# Changes to a nanobody against the SurA PpiC domain

Target, the PpiC domain of the chaperone SurA from Methylococcus capsulatus: LTKTHVRHILIRPNEVLSDEDAKNKLLALKTRIENGDDFAELARGHSDDKGSAIKGGDLGWVKPGALVPPFEEAMNALDENQLSDPVQTQFGWHLIQVLE

Starting nanobody (VHH), numbered sequentially along its chain: EVQLVESGGGLVQPGGSLRLSCAASGFTFSSYLMGWFRQAPGQEREFVAWIAWDGTDTYYSDSAKGRFTISRDNAKNTVYLQMNSLKPEDTGVYFCAKSATILAVVSGGKSWGQGTQVTVSS

In silico complex, binder last:
């Protein structure tokens, strides 16, 4: 069984940020990272998952079955260093990147 | 050793309220998210709520949002779930859990407590 080193940015819809706006905010962040901005700094500034945001979005090494299915399925479809499209879970929208 | 002891369950009518408590020991309580999960007979355990280690953020399932409130008291190593407007669908055994991430599937080999039974019935 292979562990995966993964990081993410979470954007949560709320009373002033619609579900579609949360997804679009993540798409904008993805574009910024593709254009050279630092994923970890954007996670610290934008991610609504406070536990990982202070670590640049880093979730550490995770073993199969450890994470909620929609997240894990998207994570497992990524190549090393690939950024996901926005992924919806019950917590909101995620931008995911596999590091190793 | 990690210990989580749930209490506060009972039998209530639809529309009623219950307050669950979870006393925690055996780990640095203020370093972890704390949460509640529930399991109805014949169903998988499902997420109800998470609260961040310092109490500043909360996360709720769709079924809990607007009706349940999670809170914590780090001085007492205790997490609470205030459940209002209870429905028969809320019936099940409620468990508290600790985690480093909101994304965790809290499953076997983990520090599950005994749980506390909540029954919502006319």
């Amino acid at each position: 069984l292979t562990k995966t080193h993964v990081r993410h940015i979470l954007i949560r819809p709320n009373e002033v940020l619609s579900d579609e706006d949360a997804k679009n905010k993540l798409l904008a962040l993805k574009t910024r990272i593709e254009n050279g901005d630092d994923f970890a700094e954007l996670a610290r500034g934008h991610s609504d998952d406070k536990g990982s945001a202070i670590k640049g979005g880093d979730l550490g090494w995770v073993k199969p079955g450890a994470l909620v299915p929609p997240f894990e399925e998207a994570m497992n479809a990524l190549d090393e260093n690939q950024l996901s499209d926005p992924v919806q879970t019950q917590f909101g929208w995620h931008l995911i990147q596999v590091l190793e | 050793e990690v210990q989580l002891v749930e209490s506060g369950g009972g039998l209530v009518q639809p529309g009623g309220s219950l307050r669950l408590s979870c006393a925690a020991s055996g780990f640095t309580f203020s370093s972890y998210l704390m949460g509640w999960f529930r399991q109805a007979p014949g169903q998988e355990r499902e997420f109800v709520a998470w609260i961040a280690w310092d109490g500043t953020d909360t996360y709720y399932s769709d079924s809990a949002k607007g009706r349940f409130t999670i809170s914590r008291d780090n001085a007492k190593n205790t997490v609470y779930l205030q459940m209002n407007s209870l429905k028969p669908e809320d019936t099940g055994v409620y468990f508290c859990a600790k985690s480093a991430t909101i994304l965790a599937v809290v499953s076997g080999g983990k520090s599950w407590g005994q749980g506390t039974q909540v029954t919502v019935s006319s």

Nothing here was measured; every structure and every outcome is a computed prediction.

1. With V106N, the binder may well bind the target more avidly than the starting design. The CDR3 valine had no lasting contact, whereas asparagine grazed target G65. Binder D54 also gained a salt bridge to target K50, and binder L103 reached target H8. A polar amide plausibly suited this edge of the interface better than a hydrocarbon. This mutant became the incumbent.

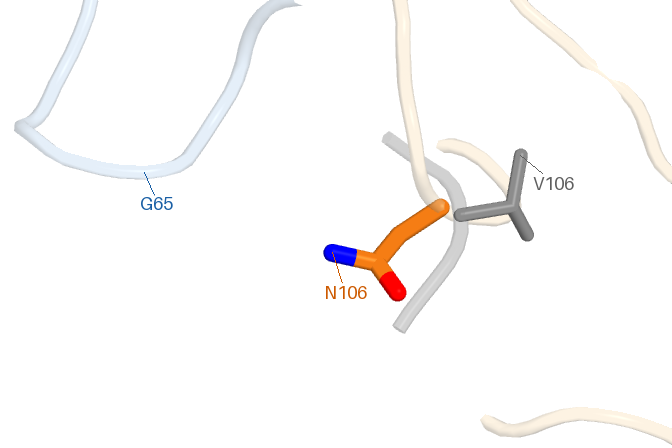
V106N beside target G65, with the old side chain in gray, the new one in orange and the target in blue. Each close-up shows one of several predicted models, with close polar atoms joined by dashes; the discussion ignores those that don't recur across predictions.

2. W53L in the binder: likely on par with the incumbent. The CDR2 tryptophan had rested against target K50 and G51, while leucine only brushed them and I54. Binder D54 and T56 lost their polar bonds to target K50, but binder A52 settled against it and the binder's I102 backbone hydrogen-bonded to target D49, perhaps in compensation. The incumbent stayed.

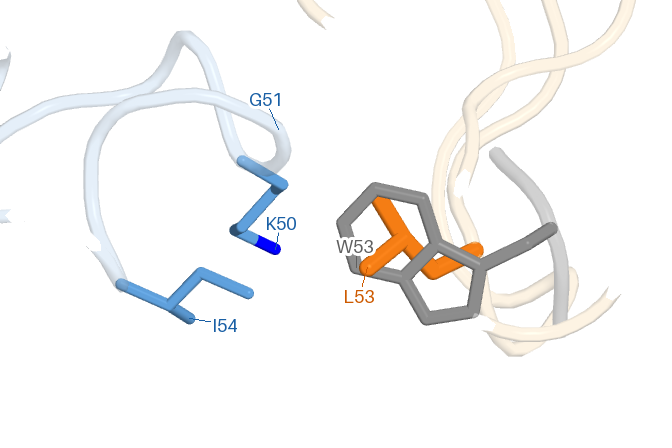
W53L beside target K50, G51 and I54.

3. Predicted affinity following A104R, with the incumbent as reference, decreased sharply. The CDR3 alanine had lightly touched target A66 and L67, and the mutant could not be placed reliably on the target. A long, charged side chain probably found too little room beside that loop. Alanine was kept.

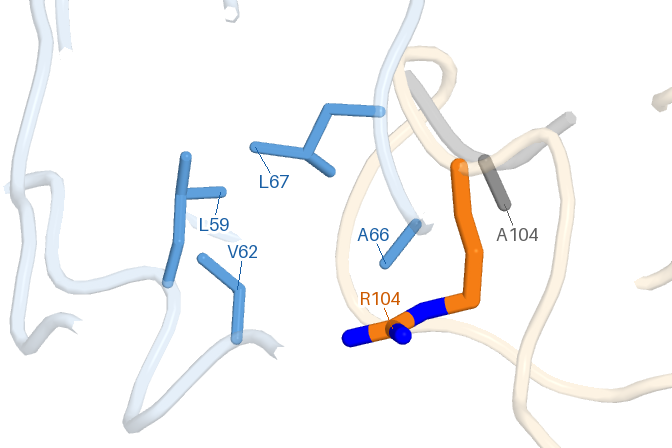
A104R with target L59, V62, A66 and L67.

4. With L103R, the modelled association seemed to deteriorate severely. The CDR3 leucine had nestled among target H8, F71, F91 and H94, its backbone hydrogen-bonded to that of target V68. No dependable complex emerged with arginine, whose charge would presumably be costly to bury among these rings. The change was dropped.

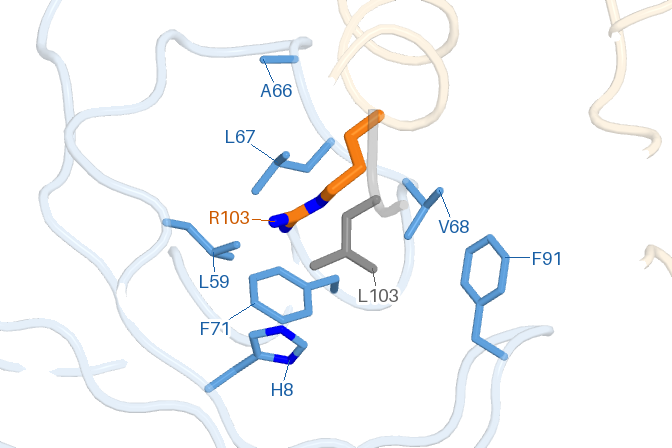
L103R laid onto the incumbent's pose, with target H8, V68, F71 and F91.

5. Should I102P be adopted, the prediction ran, the target would be held far more weakly. The CDR3 isoleucine had lain against target D49 and F91, and the mutant's position was uncertain. Proline shortens the side chain, removes the backbone NH and restricts the loop, any of which could have mattered. Isoleucine remained.

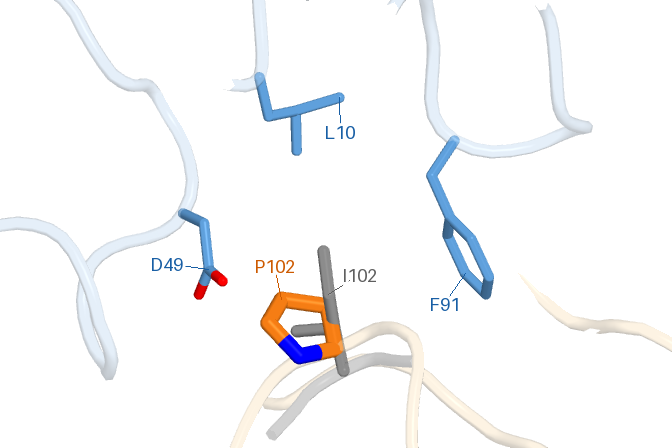
I102P with target L10, D49 and F91.

6. With A52N, the binder was expected to bind less avidly than the incumbent. The CDR2 alanine had just reached target K50, whereas asparagine made no stable contact. Binder D54 and T56 lost their bonds to that lysine, although binder D57 gained a salt bridge to target R12. The larger residue may have unsettled the loop, and it was not retained.

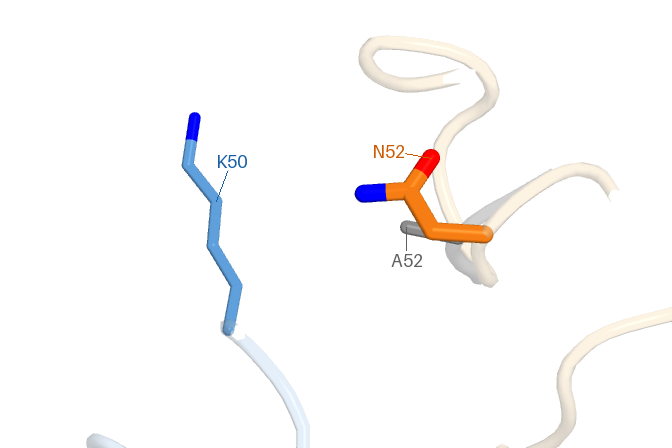
A52N beside target K50.

7. T101S+A104S+G108E in the binder: likely a much poorer binder than the incumbent. In CDR3, T101 had skimmed target D49, L59 and L67, binder A104 had brushed target A66 and L67, and binder G108 had no regular partner. The mutant gave no trustworthy complex, so its contacts could not be read. No single change could be blamed, and all were discarded.

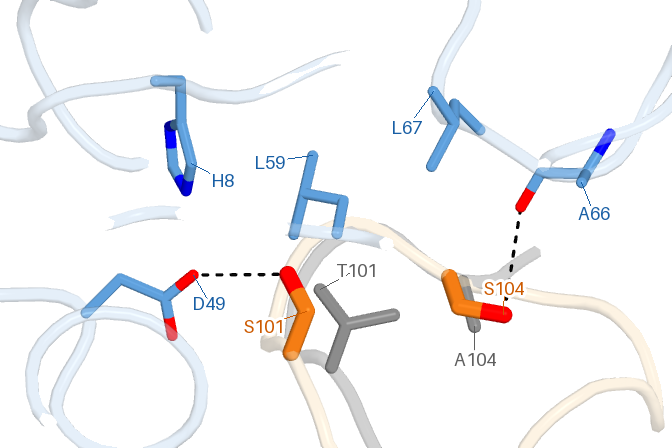
The T101S+A104S portion of the mutant, with target H8, D49, L59, A66 and L67.

8. With Y59I, the computed association seemed to deteriorate. Isoleucine preserved this CDR2 position's contact with target R12 and F91, but lost tyrosine's hydrogen bond to the backbone of target D48. The bonds from binder T58 to target R12 and from binder D54 to target K50 also disappeared. Hydrophobic bulk alone apparently could not replace a ring carrying a hydroxyl, and tyrosine stayed.

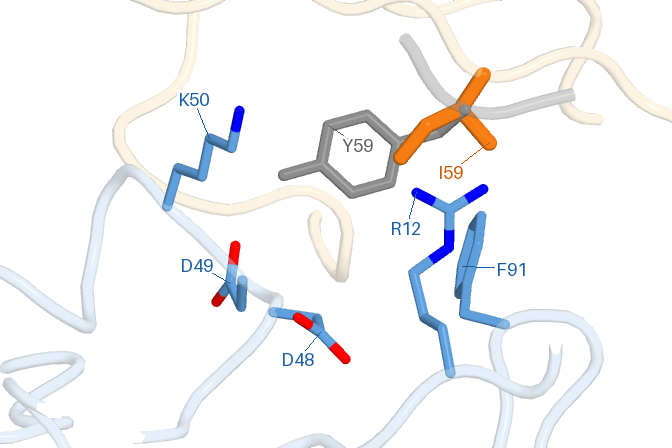
Y59I with target R12, D48, D49, K50 and F91.

9. Should W53L+T56S+G108D be adopted, the target was predicted to be held more tightly. Binder L53 only skirted target K50, G51 and I54, binder S56 lost threonine's hydrogen bond to that lysine, and binder D108 found no steady partner. The gains lay elsewhere: backbone hydrogen bonds from binder A100 to target S52 and from binder I102 to target D49. CDR3 may have seated better, but no single change could take the credit, and W53L alone had been neutral. This mutant became the incumbent.

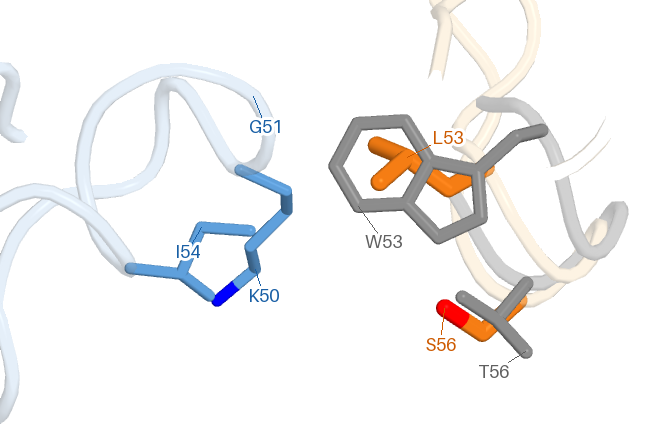
The W53L+T56S portion of the mutant, with target K50, G51 and I54.

10. Computed affinity following T101V fell far below the incumbent's. Binder T101 had by now formed a hydrogen bond to target D49 while leaning on target L59. The mutant had no reliable placement. Valine has nearly the same shape but a methyl in place of the hydroxyl, suggesting that the polar group mattered beside the aspartate. Threonine was kept.

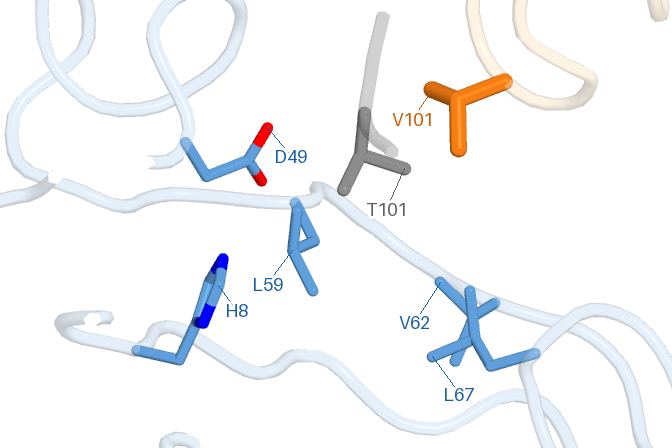
T101V laid onto the incumbent's pose, with target H8, D49, L59, V62 and L67.

11. With I102K, the binder was predicted to bind much less avidly. Isoleucine had fitted against target L10, D49 and F91, with a backbone hydrogen bond to the aspartate. Lysine yielded no convincing complex. Despite the acid nearby, the leucine and phenylalanine probably made this a place for a nonpolar side chain. The incumbent stood.

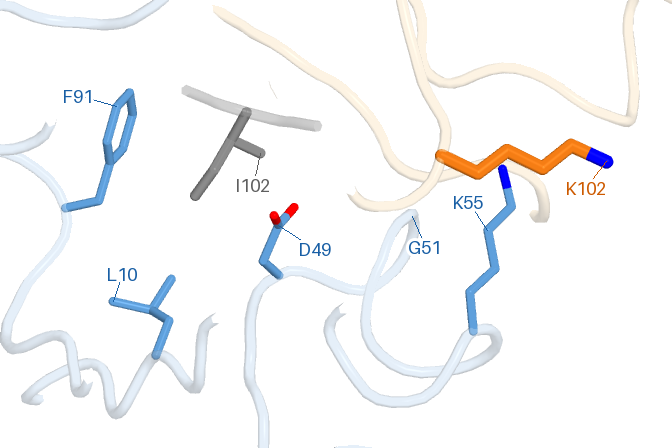
I102K laid onto the incumbent's pose, with target L10, D49, G51, K55 and F91.

12. L103N in the binder: likely a far poorer binder than the incumbent. Asparagine retained the backbone hydrogen bond to target V68 and contact with target F71, but lost target H8 and H94. Binder Y59 also lost its bond to target D48. Backbone pairing was apparently insufficient without a hydrophobic side chain filling the pocket, and the change was rejected.

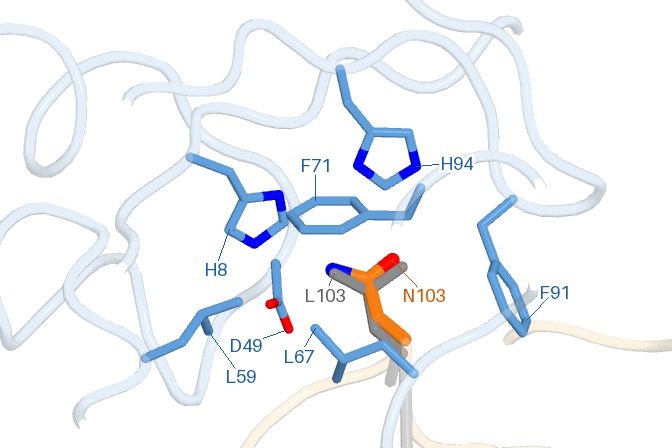
L103N with target H8, F71, F91 and H94.

13. Predicted affinity following L103F decreased steeply against the incumbent's. Where leucine had fitted among target H8, F71 and H94, phenylalanine left the binding arrangement unresolved. Taken with the arginine and asparagine mutants, this suggested that the pocket selected for size and shape as well as hydrophobicity. Leucine stayed.

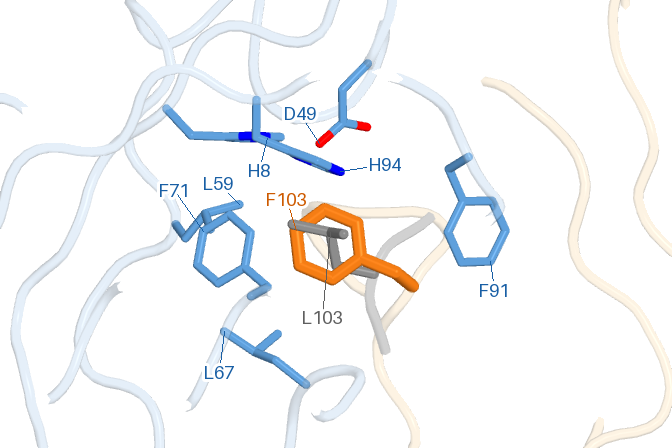
L103F with target H8, F71, F91 and H94.

14. With I102P, now made on the newer incumbent, the modelled association seemed to deteriorate. Proline still touched target D49 and F91, but lost target L10 and the backbone hydrogen bond to the aspartate, consistent with its shorter reach and missing NH. Binder A100 also lost its backbone pairing with target S52. The penalty was milder than in mutant 5, but isoleucine was again retained.

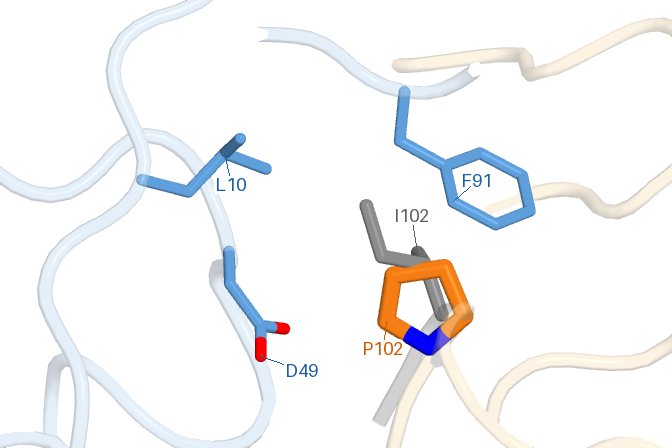
I102P with target L10, D49 and F91.

15. Should A100Y be adopted, the target was expected to be held more tightly. Tyrosine kept this CDR3 position's backbone hydrogen bond to target S52. Meanwhile binder L33 came against target G51, and binder Y59 bonded to the backbone of target K50. The new ring showed no contact of its own, so the benefit may have been indirect. The mutant became the incumbent.

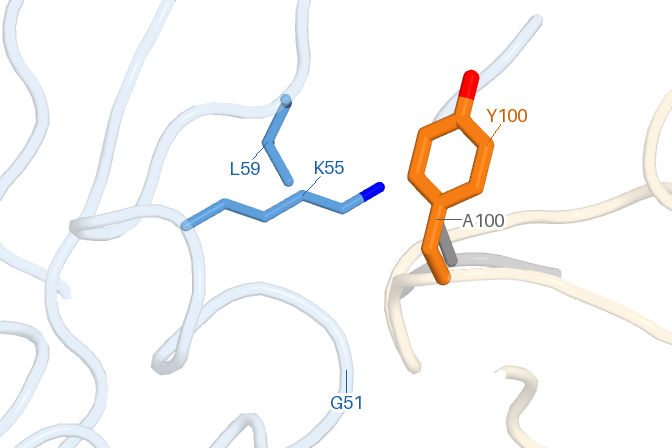
A100Y with target G51, K55 and L59.

16. With L33Y, the binder was predicted to bind far less avidly. The CDR1 leucine had rested on target G51; tyrosine instead hydrogen-bonded to target D49 and the K50 backbone. However, binder A52 and D57 came away from target K50, and binder Y59 lost its bond to target D48. The bulkier ring probably made its new bonds at the expense of CDR2's fit. Leucine was kept.

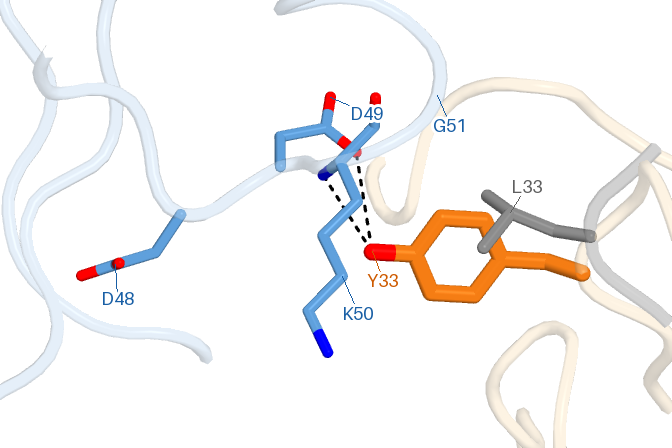
L33Y with target D48, D49, K50 and G51.

17. A52I in the binder: likely a poorer binder than the incumbent. Isoleucine touched target K50 as alanine had, but binder D57 lost its packing there, binder Y59 lost its bond to that lysine's backbone, and binder L33 left target G51. As with A52N, binder D57 gained a salt bridge to target R12. Both results pointed to a need for a small residue, and alanine remained.

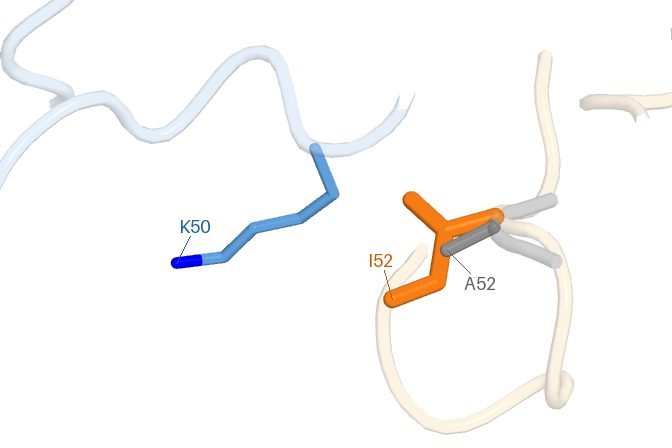
A52I beside target K50.

18. Predicted affinity following K110I, with the incumbent as reference, increased. Neither residue at this CDR3 position made lasting contact with the target, so direct contacts did not explain the result. Elsewhere, binder L53 met target K50, binder L103 regained target F91, and binder N106 bonded to the backbone of target G65, while binder Y59 lost its bond to target K50. A shift in the loop may have been responsible. The change was carried forward.

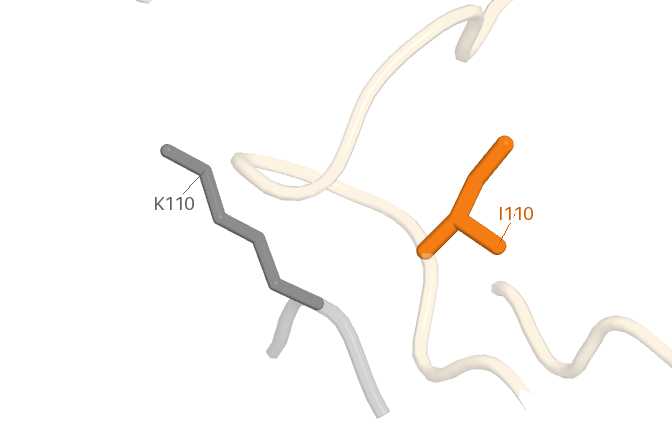
K110I, with the old binder laid onto the new pose and no target residue near enough to draw.

The best design overall carried W53L+T56S+A100Y+V106N+G108D+K110I. It was predicted to bind far better than the starting design, with a confidently modelled interface.

Final sequence: EVQLVESGGGLVQPGGSLRLSCAASGFTFSSYLMGWFRQAPGQEREFVAWIALDGSDTYYSDSAKGRFTISRDNAKNTVYLQMNSLKPEDTGVYFCAKSYTILAVNSDGISWGQGTQVTVSS

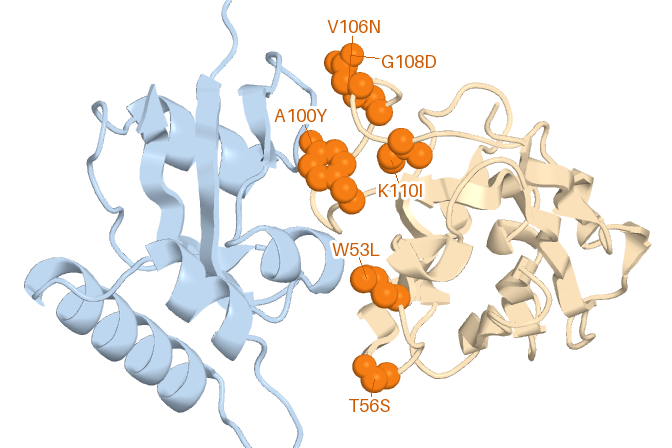
The whole final complex, with the target in pale blue, the binder in pale orange and the side chains that differ from the start as orange spheres.

Against this target, the predictions favored a closely fitted CDR3. At binder position 101 they preferred threonine, with a hydroxyl for target D49. At 102 they preferred isoleucine, offering a nonpolar side chain to target F91 and a backbone bond to target D49. At 103 they preferred leucine, sized for the pocket of target H8, F71, F91 and H94, followed by a small alanine at 104. Backbone hydrogen bonds from binder Y100, L103 and V105 to target S52, V68 and A66, respectively, anchored this stretch.

Around that core, the predictions favored a small residue at binder position 52, leucine over tyrosine at 33, and tyrosine at 59, which lay against target R12 and F91 while bonding to target D48. The gains came from the margins. In the final model, binder Y100 contacted target L59, binder N106 bonded to target G65, and binder D108 formed a salt bridge with target K63, although G108D was never tested alone. The predictions argued against positive charge at binder positions 102 to 104, proline at 102, a polar or oversized residue at 103, loss of the hydroxyl at 101, and extra bulk at 33 or 52, even when it brought new polar bonds.